# Editing a nanobody against a bacterial thioredoxin domain-containing protein

Target sequence: MRTPTALSLLLLGLSPLTWACKSEPPPAYVRLQGTAPTVADAPPSRALLIVFWASWCPPCRQETPQLVALAQAPPEDLQVVVFSHDETPQAVESFFKGPPPAPLHLRLDVDKRAGDAFGVDQLPVSVLLVDGRQVARFSGPREWDAGAMRRLLERLIREPPPSAPRPLD

Starting nanobody sequence: EVQLVESGGGVVQPGGSLRLSCVASRIISDKDVMAWYRQTPGNQRDWLATIGPRDSTIYADSVKGRFTVSRDNAKNTVYLQMNSLRPEDTALYYCRDNDDDYWGQGTLVTVSS

Here is the predicted structure of the unmutated complex.
């Protein structure tokens, strides 16, 4: 009689929904920290340039030589991580005529779950993380090895802005 | 080898719309990469749009927001919806399977007053 609905709701609210309420985990490469994703198993570095890419994407292919040049001789404290939206490693290997260059730290994101976690809806998109925070986002191809781009990256890594304000939507 | 047949080209006024079709002689799946290009005389083919695995789409800046690529796998057909057409969109339009080195005849689009 006394709060029978309340007791039933407490059991309902704790037991079946908690152990059945498993959201699909992020891929092994992505951790969620607060409201922002980060990259697990990334090379050790203060800054990560996360690049969403595919071998079949013409603007991605166009920027790749400069991205490789940046990754092979990066600014201090920067590493590159590439998430490929190709379906197979063979597609990536066909583009590079061999394994992808090691400095790209390339991994497949077949289900696009890393892309979804970073809000990627077009290719290429690049995100700069500094000390685990997203400090810049680049939509479209970039001249990664150009002096102006290298200086911009160096400044953002040395003096990262505070966290971006939440979008108002 | 002609495995892809483009159609739907024609003459249209500026600001008009056209829908191009590309019918494939093989089964197309949502894992295939299909693309649209265009060419004006004396120039290289320009990439316009790609539909890739899981219906992901990407567009050249010159057509983003005006053109939409899609496909109907039941009909083995890829589409290019072209809106807000401009005289500079006048070209021969090609569909391509990303793994194919051959080009078909294309379909002509003319945008003029």
């Amino acid at each position: 009689m006394r709060t029978p609905t309340a007791l039933s709701l407490l059991l309902l609210g704790l037991s079946p929904l908690t152990w059945a309420c498993k959201s699909e985990p992020p891929p092994a490469y992505v951790r969620l920290q607060g409201t922002a994703p980060t990259v697990a198993d990334a090379p050790p570095s203060r800054a990560l340039l996360i690049v969403f890419w595919a071998s079949w994407c013409p603007p991605c292919r166009q920027e790749t030589p400069q991205l490789v040049a940046l990754a092979q001789a990066p600014p201090e404290d920067l590493q590159v991580v590439v998430f490929s939206h190709d379906e197979t490693p063979q597609a990536v290997e066909s583009f590079f005529k061999g394994p992808p260059p090691a400095p790209l730290h390339l991994r497949l994101d077949v289900d696009k779950r890393a892309g979804d976690a970073f809000g990627v809806d077009q290719l290429p998109v690049s995100v700069l993380l500094v000390d685990g925070r997203q400090v810049a986002r680049f939509s479209g191809p970039r001249e990664w090895d150009a002096g102006a781009m290298r200086r911009l990256l160096e400044r953002l890594i040395r003096e990262p802005p505070p966290s971006a304000p939440r979008p108002l939507d | 080898e002609v495995q892809l047949v483009e159609s739907g080209g024609g003459v249209v006024q500026p600001g008009g719309s056209l829908r191009l079709s590309c019918v494939a002689s093989r089964i197309i799946s949502d894992k295939d990469v299909m693309a649209w290009y265009r060419q004006t005389p004396g120039n290289q083919r320009d990439w316009l749009a790609t539909i890739g695995p899981r219906d992901s789409t990407i567009y050249a800046d010159s057509v983003k927001g005006r053109f939409t690529v899609s496909r109907d796998n039941a009909k083995n057909t890829v589409y290019l919806q072209m809106n807000s057409l401009r005289p500079e969109d006048t070209a021969l339009y090609y569909c391509r399977d990303n793994d194919d080195d051959y080009w078909g005849q294309g379909t002509l689009v003319t945008v003029s007053s």

The site on this bacterial thioredoxin domain-containing protein centred on the exposed loop residue W56. Beside it lay the target's C57 and the helical prolines P58 and P59, with E87, V110, D111, Q122 and L123 in surrounding loops. The starting nanobody met this surface mainly through CDR2, with further contacts from CDR1 and the framework. Numbering is sequential along each chain and follows no antibody scheme.

All structures and binding effects here were computed rather than measured, and may be mistaken. Each candidate was made from, and compared with, the baseline, meaning the best design up to that point. Every edit was to the nanobody.

## 1. P53T

The binder's P53, in CDR2, rested against the target's W56 and E87. Replacing it with threonine gave a large predicted loss, and the candidate could not be placed reliably on the target. Proline restricts the backbone while offering a compact nonpolar ring, and threonine may have given up both advantages.

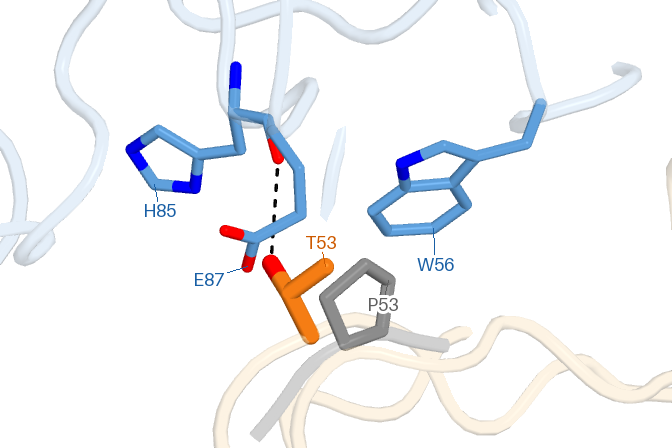
P53T near the target's W56, H85 and E87, with the old side chain in gray, the new one in orange and target residues in blue. Dashes in these pictures mark polar contacts in a single prediction; the text follows the consensus of the predictions, so the two can differ.

## 2. I58G

This edit removed the side chain of CDR2 residue I58, which lay against the target's W56, C57, Q122 and L123. The predicted loss was large. No dependable complex emerged, probably because glycine left a largely nonpolar patch uncovered and made the backbone more flexible.

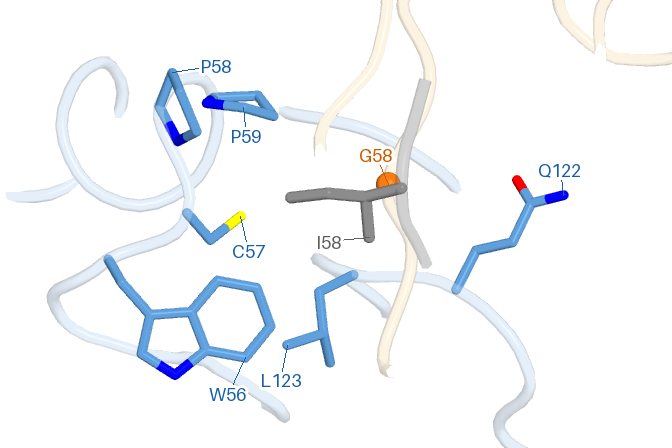
I58G with the target's W56, C57, P58, P59, Q122 and L123.

## 3. Y59S

The binder's Y59, in CDR2, only grazed the target's Q122. Serine in its place brought a predicted loss and left the binding position uncertain. So slight a contact does not explain the result, although the tyrosine ring may have supported the nanobody's own structure.

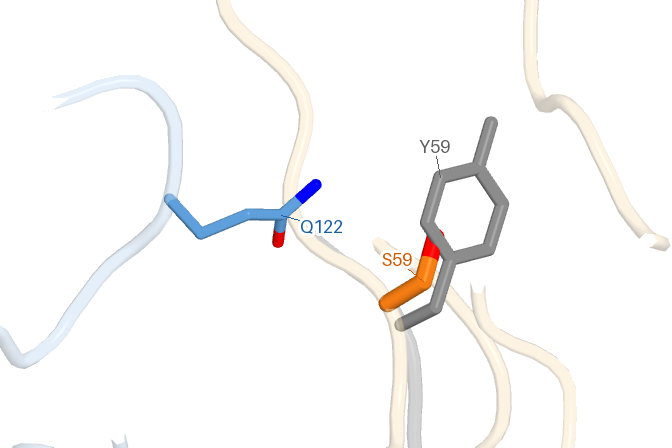
Y59S beside the target's Q122.

## 4. T50E and I58L

Two CDR2 residues changed together: T50, which touched the target's W56, and I58, which touched W56, C57, Q122 and L123. The pair produced a large predicted loss, with no trustworthy placement. Glutamate may have put a charge against the tryptophan ring, or leucine's different branching may have fitted poorly. The two effects could not be separated.

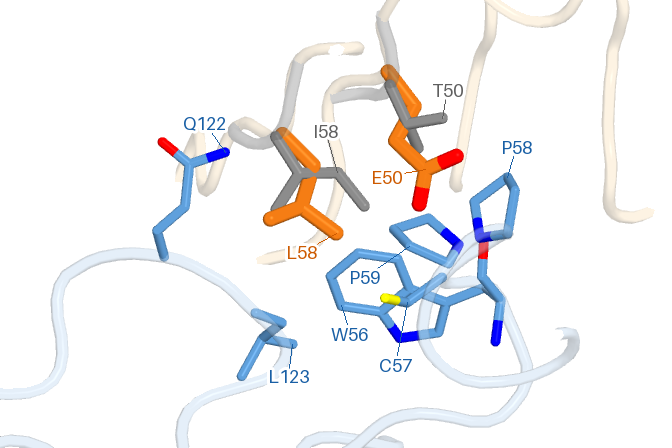
T50E and I58L laid onto the earlier design's pose, with the target's W56, C57, P58, P59, Q122 and L123.

## 5. R54L

In CDR2, R54 formed salt bridges with the target's E87 and D111 and a hydrogen bond to the backbone of V110. A large predicted loss followed its replacement with leucine. The modelled arrangement became unreliable, plausibly because a hydrocarbon side chain can supply neither the charge nor the hydrogen bond.

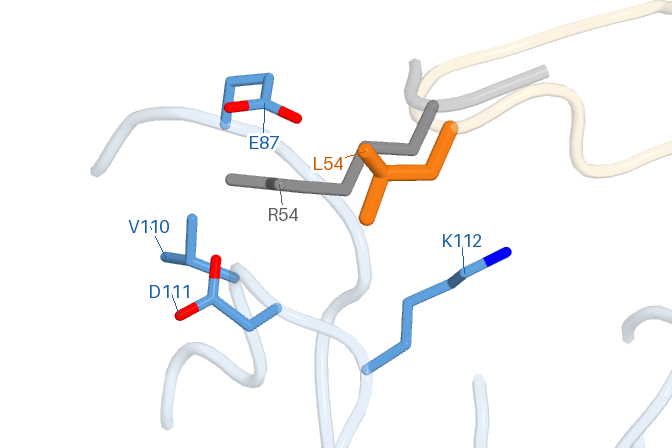
R54L with the target's E87, V110, D111 and K112.

## 6. R54Q

Glutamine, polar but neutral, replaced the same arginine that bridged to the target's E87 and D111 and bonded to V110. This too was a large predicted loss, without a well-defined complex. Hydrogen-bonding capacity alone appeared insufficient, suggesting that arginine's charge or reach mattered.

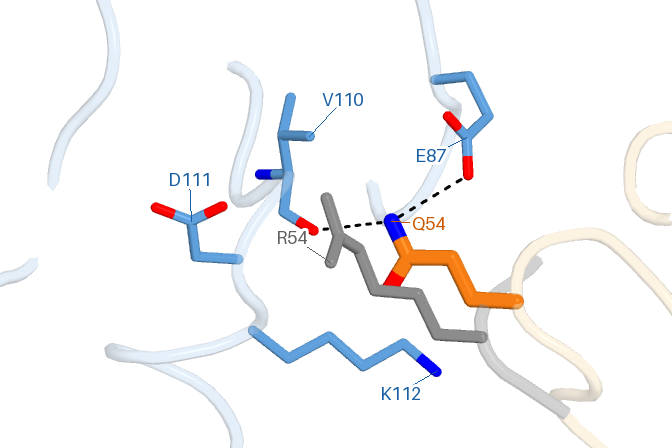
R54Q with the target's E87, V110, D111 and K112.

## 7. I28L and N98W

The binder's I28, in CDR1, had no consistent contact with the target, while N98, in CDR3, just brushed the target's W56. Together the edits gave a predicted gain, and this candidate became the baseline, carrying both forward.

The new L28 likewise made no lasting contact, but W98 settled against the target's W56 and R61. A broad indole ring suits both an aromatic neighbour and an arginine side chain, which makes it a plausible source of the gain. Neither edit was tested alone, however, so the credit belongs to the pair.

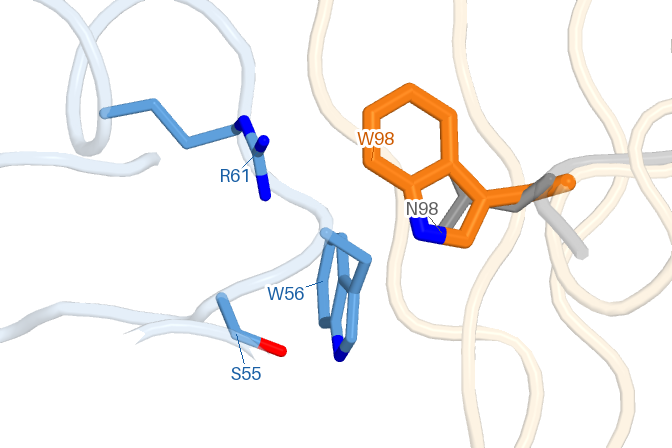
N98W with the target's S55, W56 and R61.

## 8. K31Q

The CDR1 lysine K31 had formed a salt bridge with the target's E87 in the starting design, and in the new baseline it simply lay against that residue. Glutamine there caused a large predicted loss. The candidate had no reliable position, perhaps because a positive charge near E87 was useful even without a direct salt bridge.

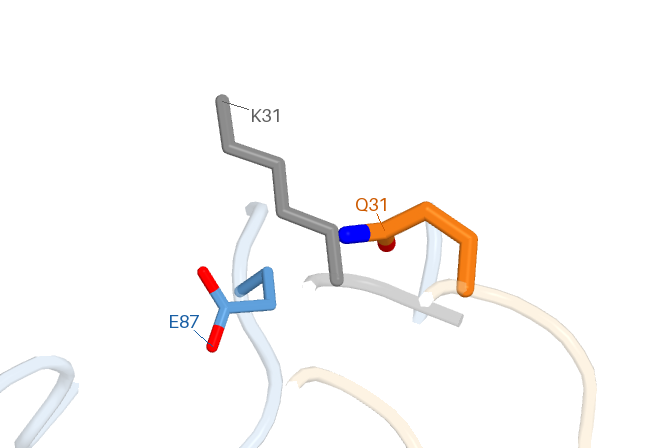
K31Q beside the target's E87.

## 9. I58V

The binder's I58, now touching the target's W56, C57 and L123, was shortened to valine. Predicted binding was essentially unchanged, and the baseline kept isoleucine. V58 still met the target's W56 and C57, and touched P59 in place of L123. Valine shares isoleucine's nonpolar character and branching near the backbone, which probably preserved the fit that glycine had lost.

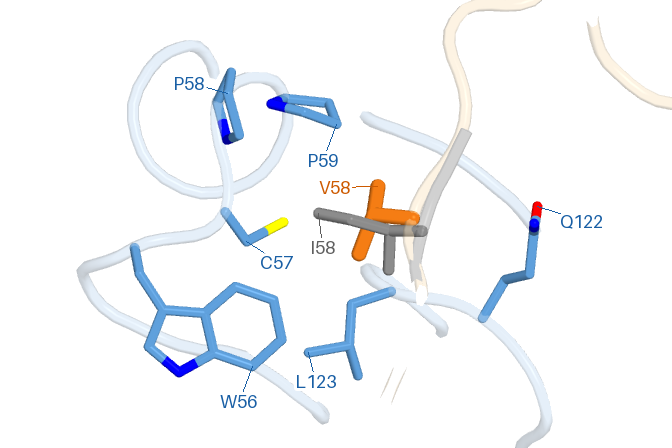
I58V with the target's W56, C57, P58, P59, Q122 and L123.

## 10. P53L

Leucine replaced the CDR2 proline that sat against the target's W56 and E87. The result was a large predicted loss, and the complex could not be modelled with confidence. Nonpolar character was apparently not enough, since leucine is bulkier and does not constrain the loop as proline does.

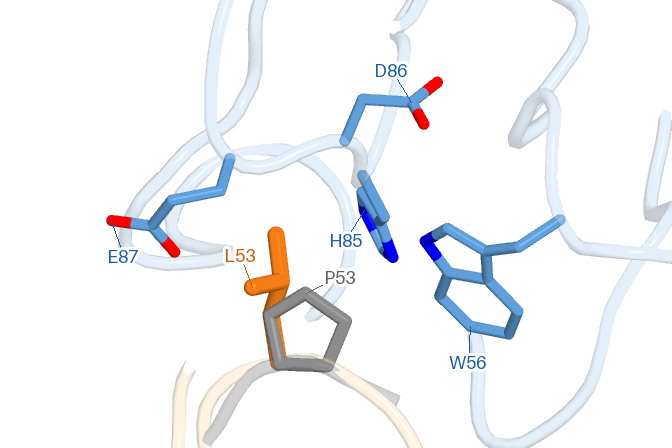
P53L laid onto the earlier design's pose, with the target's W56, H85, D86 and E87.

## 11. T50A

The binder's T50, in contact with the target's W56, was trimmed to alanine. This small edit led to a large predicted loss and an uncertain placement. Threonine may have filled a close-fitting space beside the tryptophan, or supported CDR2 through its hydroxyl group. Either role could also have been disrupted by the earlier glutamate.

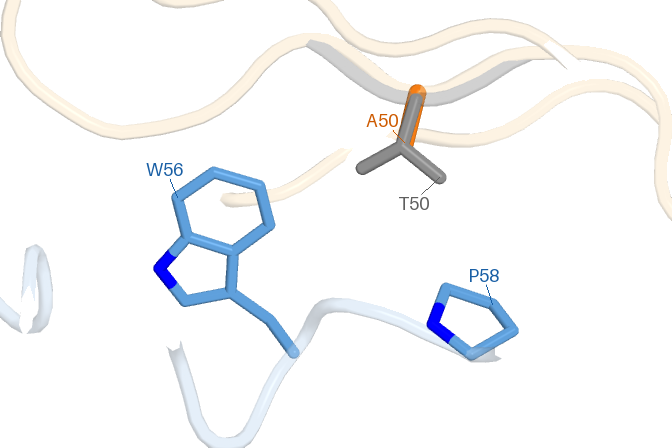
T50A laid onto the earlier design's pose, with the target's W56 and P58.

## 12. R54T

In this baseline, the binder's R54 formed a salt bridge with the target's E87, lay against V110 and hydrogen-bonded to its backbone. Threonine gave a predicted loss, though not a large one. T54 made a hydrogen bond to the target's K112 instead, which may have partly offset the missing arginine contacts.

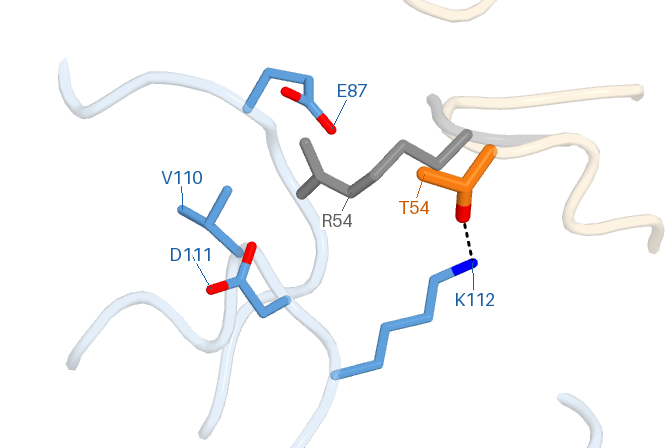
R54T with the target's E87, V110, D111 and K112.

## 13. P53Q

Glutamine was placed at CDR2 position 53, where proline met the target's W56 and E87. Again the predicted loss was large, and no credible complex was obtained. A long, flexible, polar side chain was probably a poor substitute for a rigid ring against tryptophan.

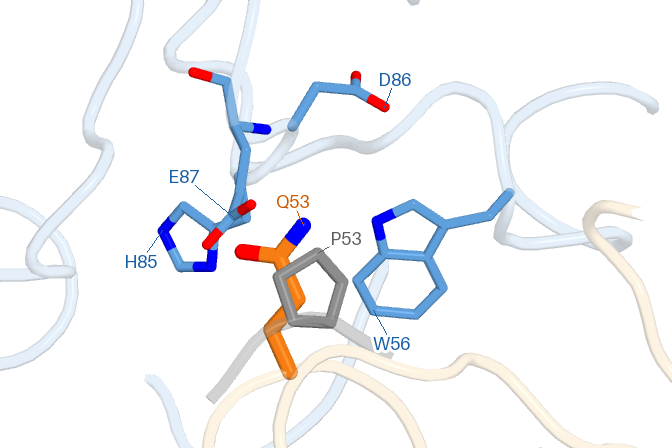
P53Q with the target's W56, H85, D86 and E87.

## 14. P53E

This candidate put glutamate in place of the proline adjoining the target's W56 and E87. It showed a large predicted loss, with its position unresolved. Repulsion from E87 may have contributed, but neutral replacements had also fared badly, so loss of proline's shape and rigidity was the likelier common cause.

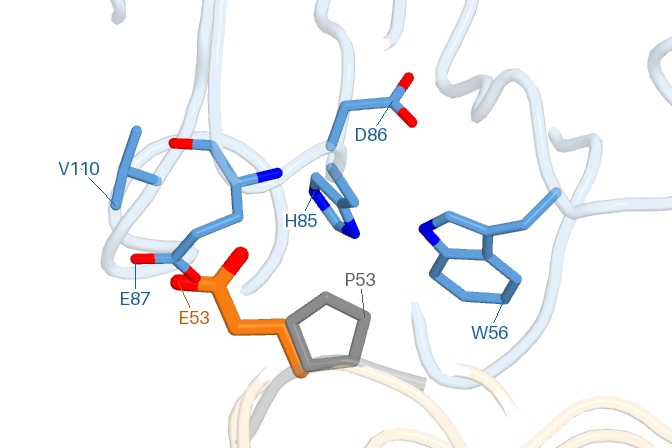
P53E laid onto the earlier design's pose, with the target's W56, H85, D86, E87 and V110.

## 15. S56F

The binder's S56, in CDR2, made only marginal contact with the target's W56 and K112. Phenylalanine produced a large predicted gain, and the edit was carried into a new baseline.

F56 nestled against the target's H85, K112, V120, D121, Q122 and L123. Its ring probably filled a recess that serine had left open, covering nonpolar side chains and the carbon portions of polar ones. Nearby, the binder's P53 gained a backbone hydrogen bond with the target's K112, and the binder's Y59 gained one with Q122, suggesting a closer fit along CDR2. The binder's R54 also came near the target's K112, a potentially unfavourable meeting of positive charges.

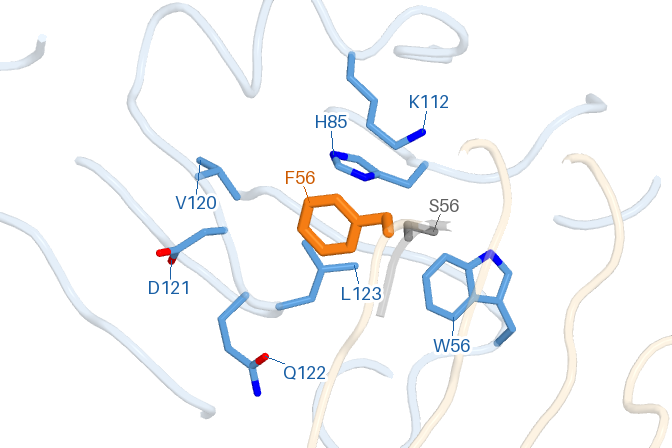
S56F with the target's W56, H85, K112, V120, D121, Q122 and L123.

## 16. R54I

Isoleucine replaced the binder's R54, whose only notable interaction was now its proximity to the like-charged target residue K112. A large predicted loss resulted, and the candidate lacked a dependable placement. The contacts do not explain this, since the edit removed an apparent repulsion. Arginine may still have offered longer-range attraction to the target's E87 and D111.

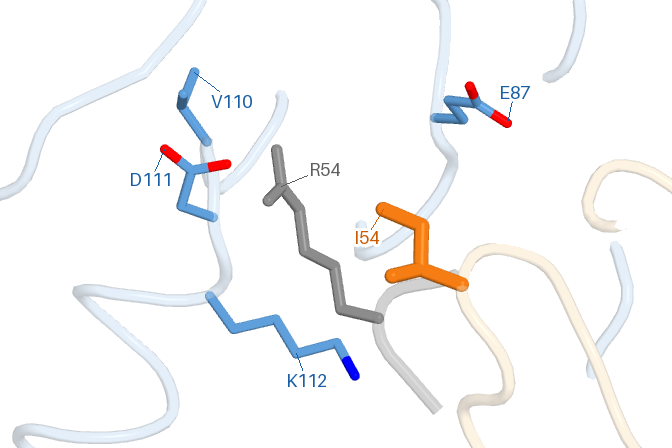
R54I with the target's E87, V110, D111 and K112.

## The final design

The best design overall was candidate 15, carrying I28L, S56F and N98W. It showed a large predicted gain over the start, and its interface was modelled with confidence.

Final nanobody sequence: EVQLVESGGGVVQPGGSLRLSCVASRILSDKDVMAWYRQTPGNQRDWLATIGPRDFTIYADSVKGRFTVSRDNAKNTVYLQMNSLRPEDTALYYCRDWDDDYWGQGTLVTVSS

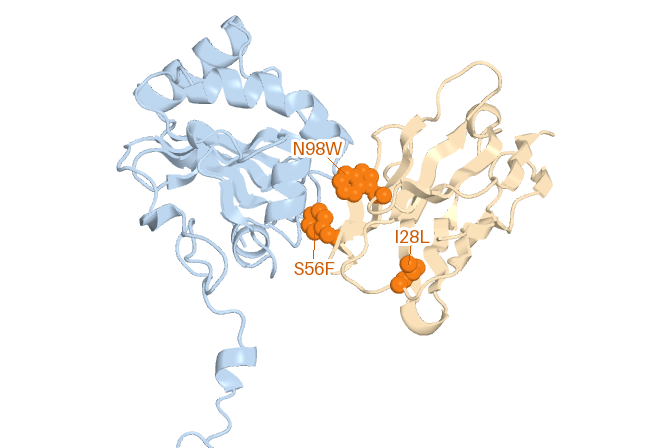
The final complex, with the target in pale blue, the binder in pale orange and side chains that differ from the start as orange spheres.

## What the target wants from a binder

The predictions favoured close packing around the target's W56, supplied by the binder's V33, T50, P53, I58 and W98, while framework W47 covered the target's P58 and P59. The clearest gain came from phenylalanine at binder position 56, set among the target's H85, K112 and V120 to L123. Tryptophan at binder position 98 was favoured too, though tested only alongside I28L.

Elsewhere in the binder, the predictions favoured proline at 53, threonine at 50, tyrosine at 59, and isoleucine or valine at 58. They also favoured the positive side chains of K31 and R54, although neither formed a salt bridge in the final model. The edits to avoid were those that replaced the CDR2 proline, neutralised either of these charges, or cut back positions 50, 58 and 59 to very small side chains.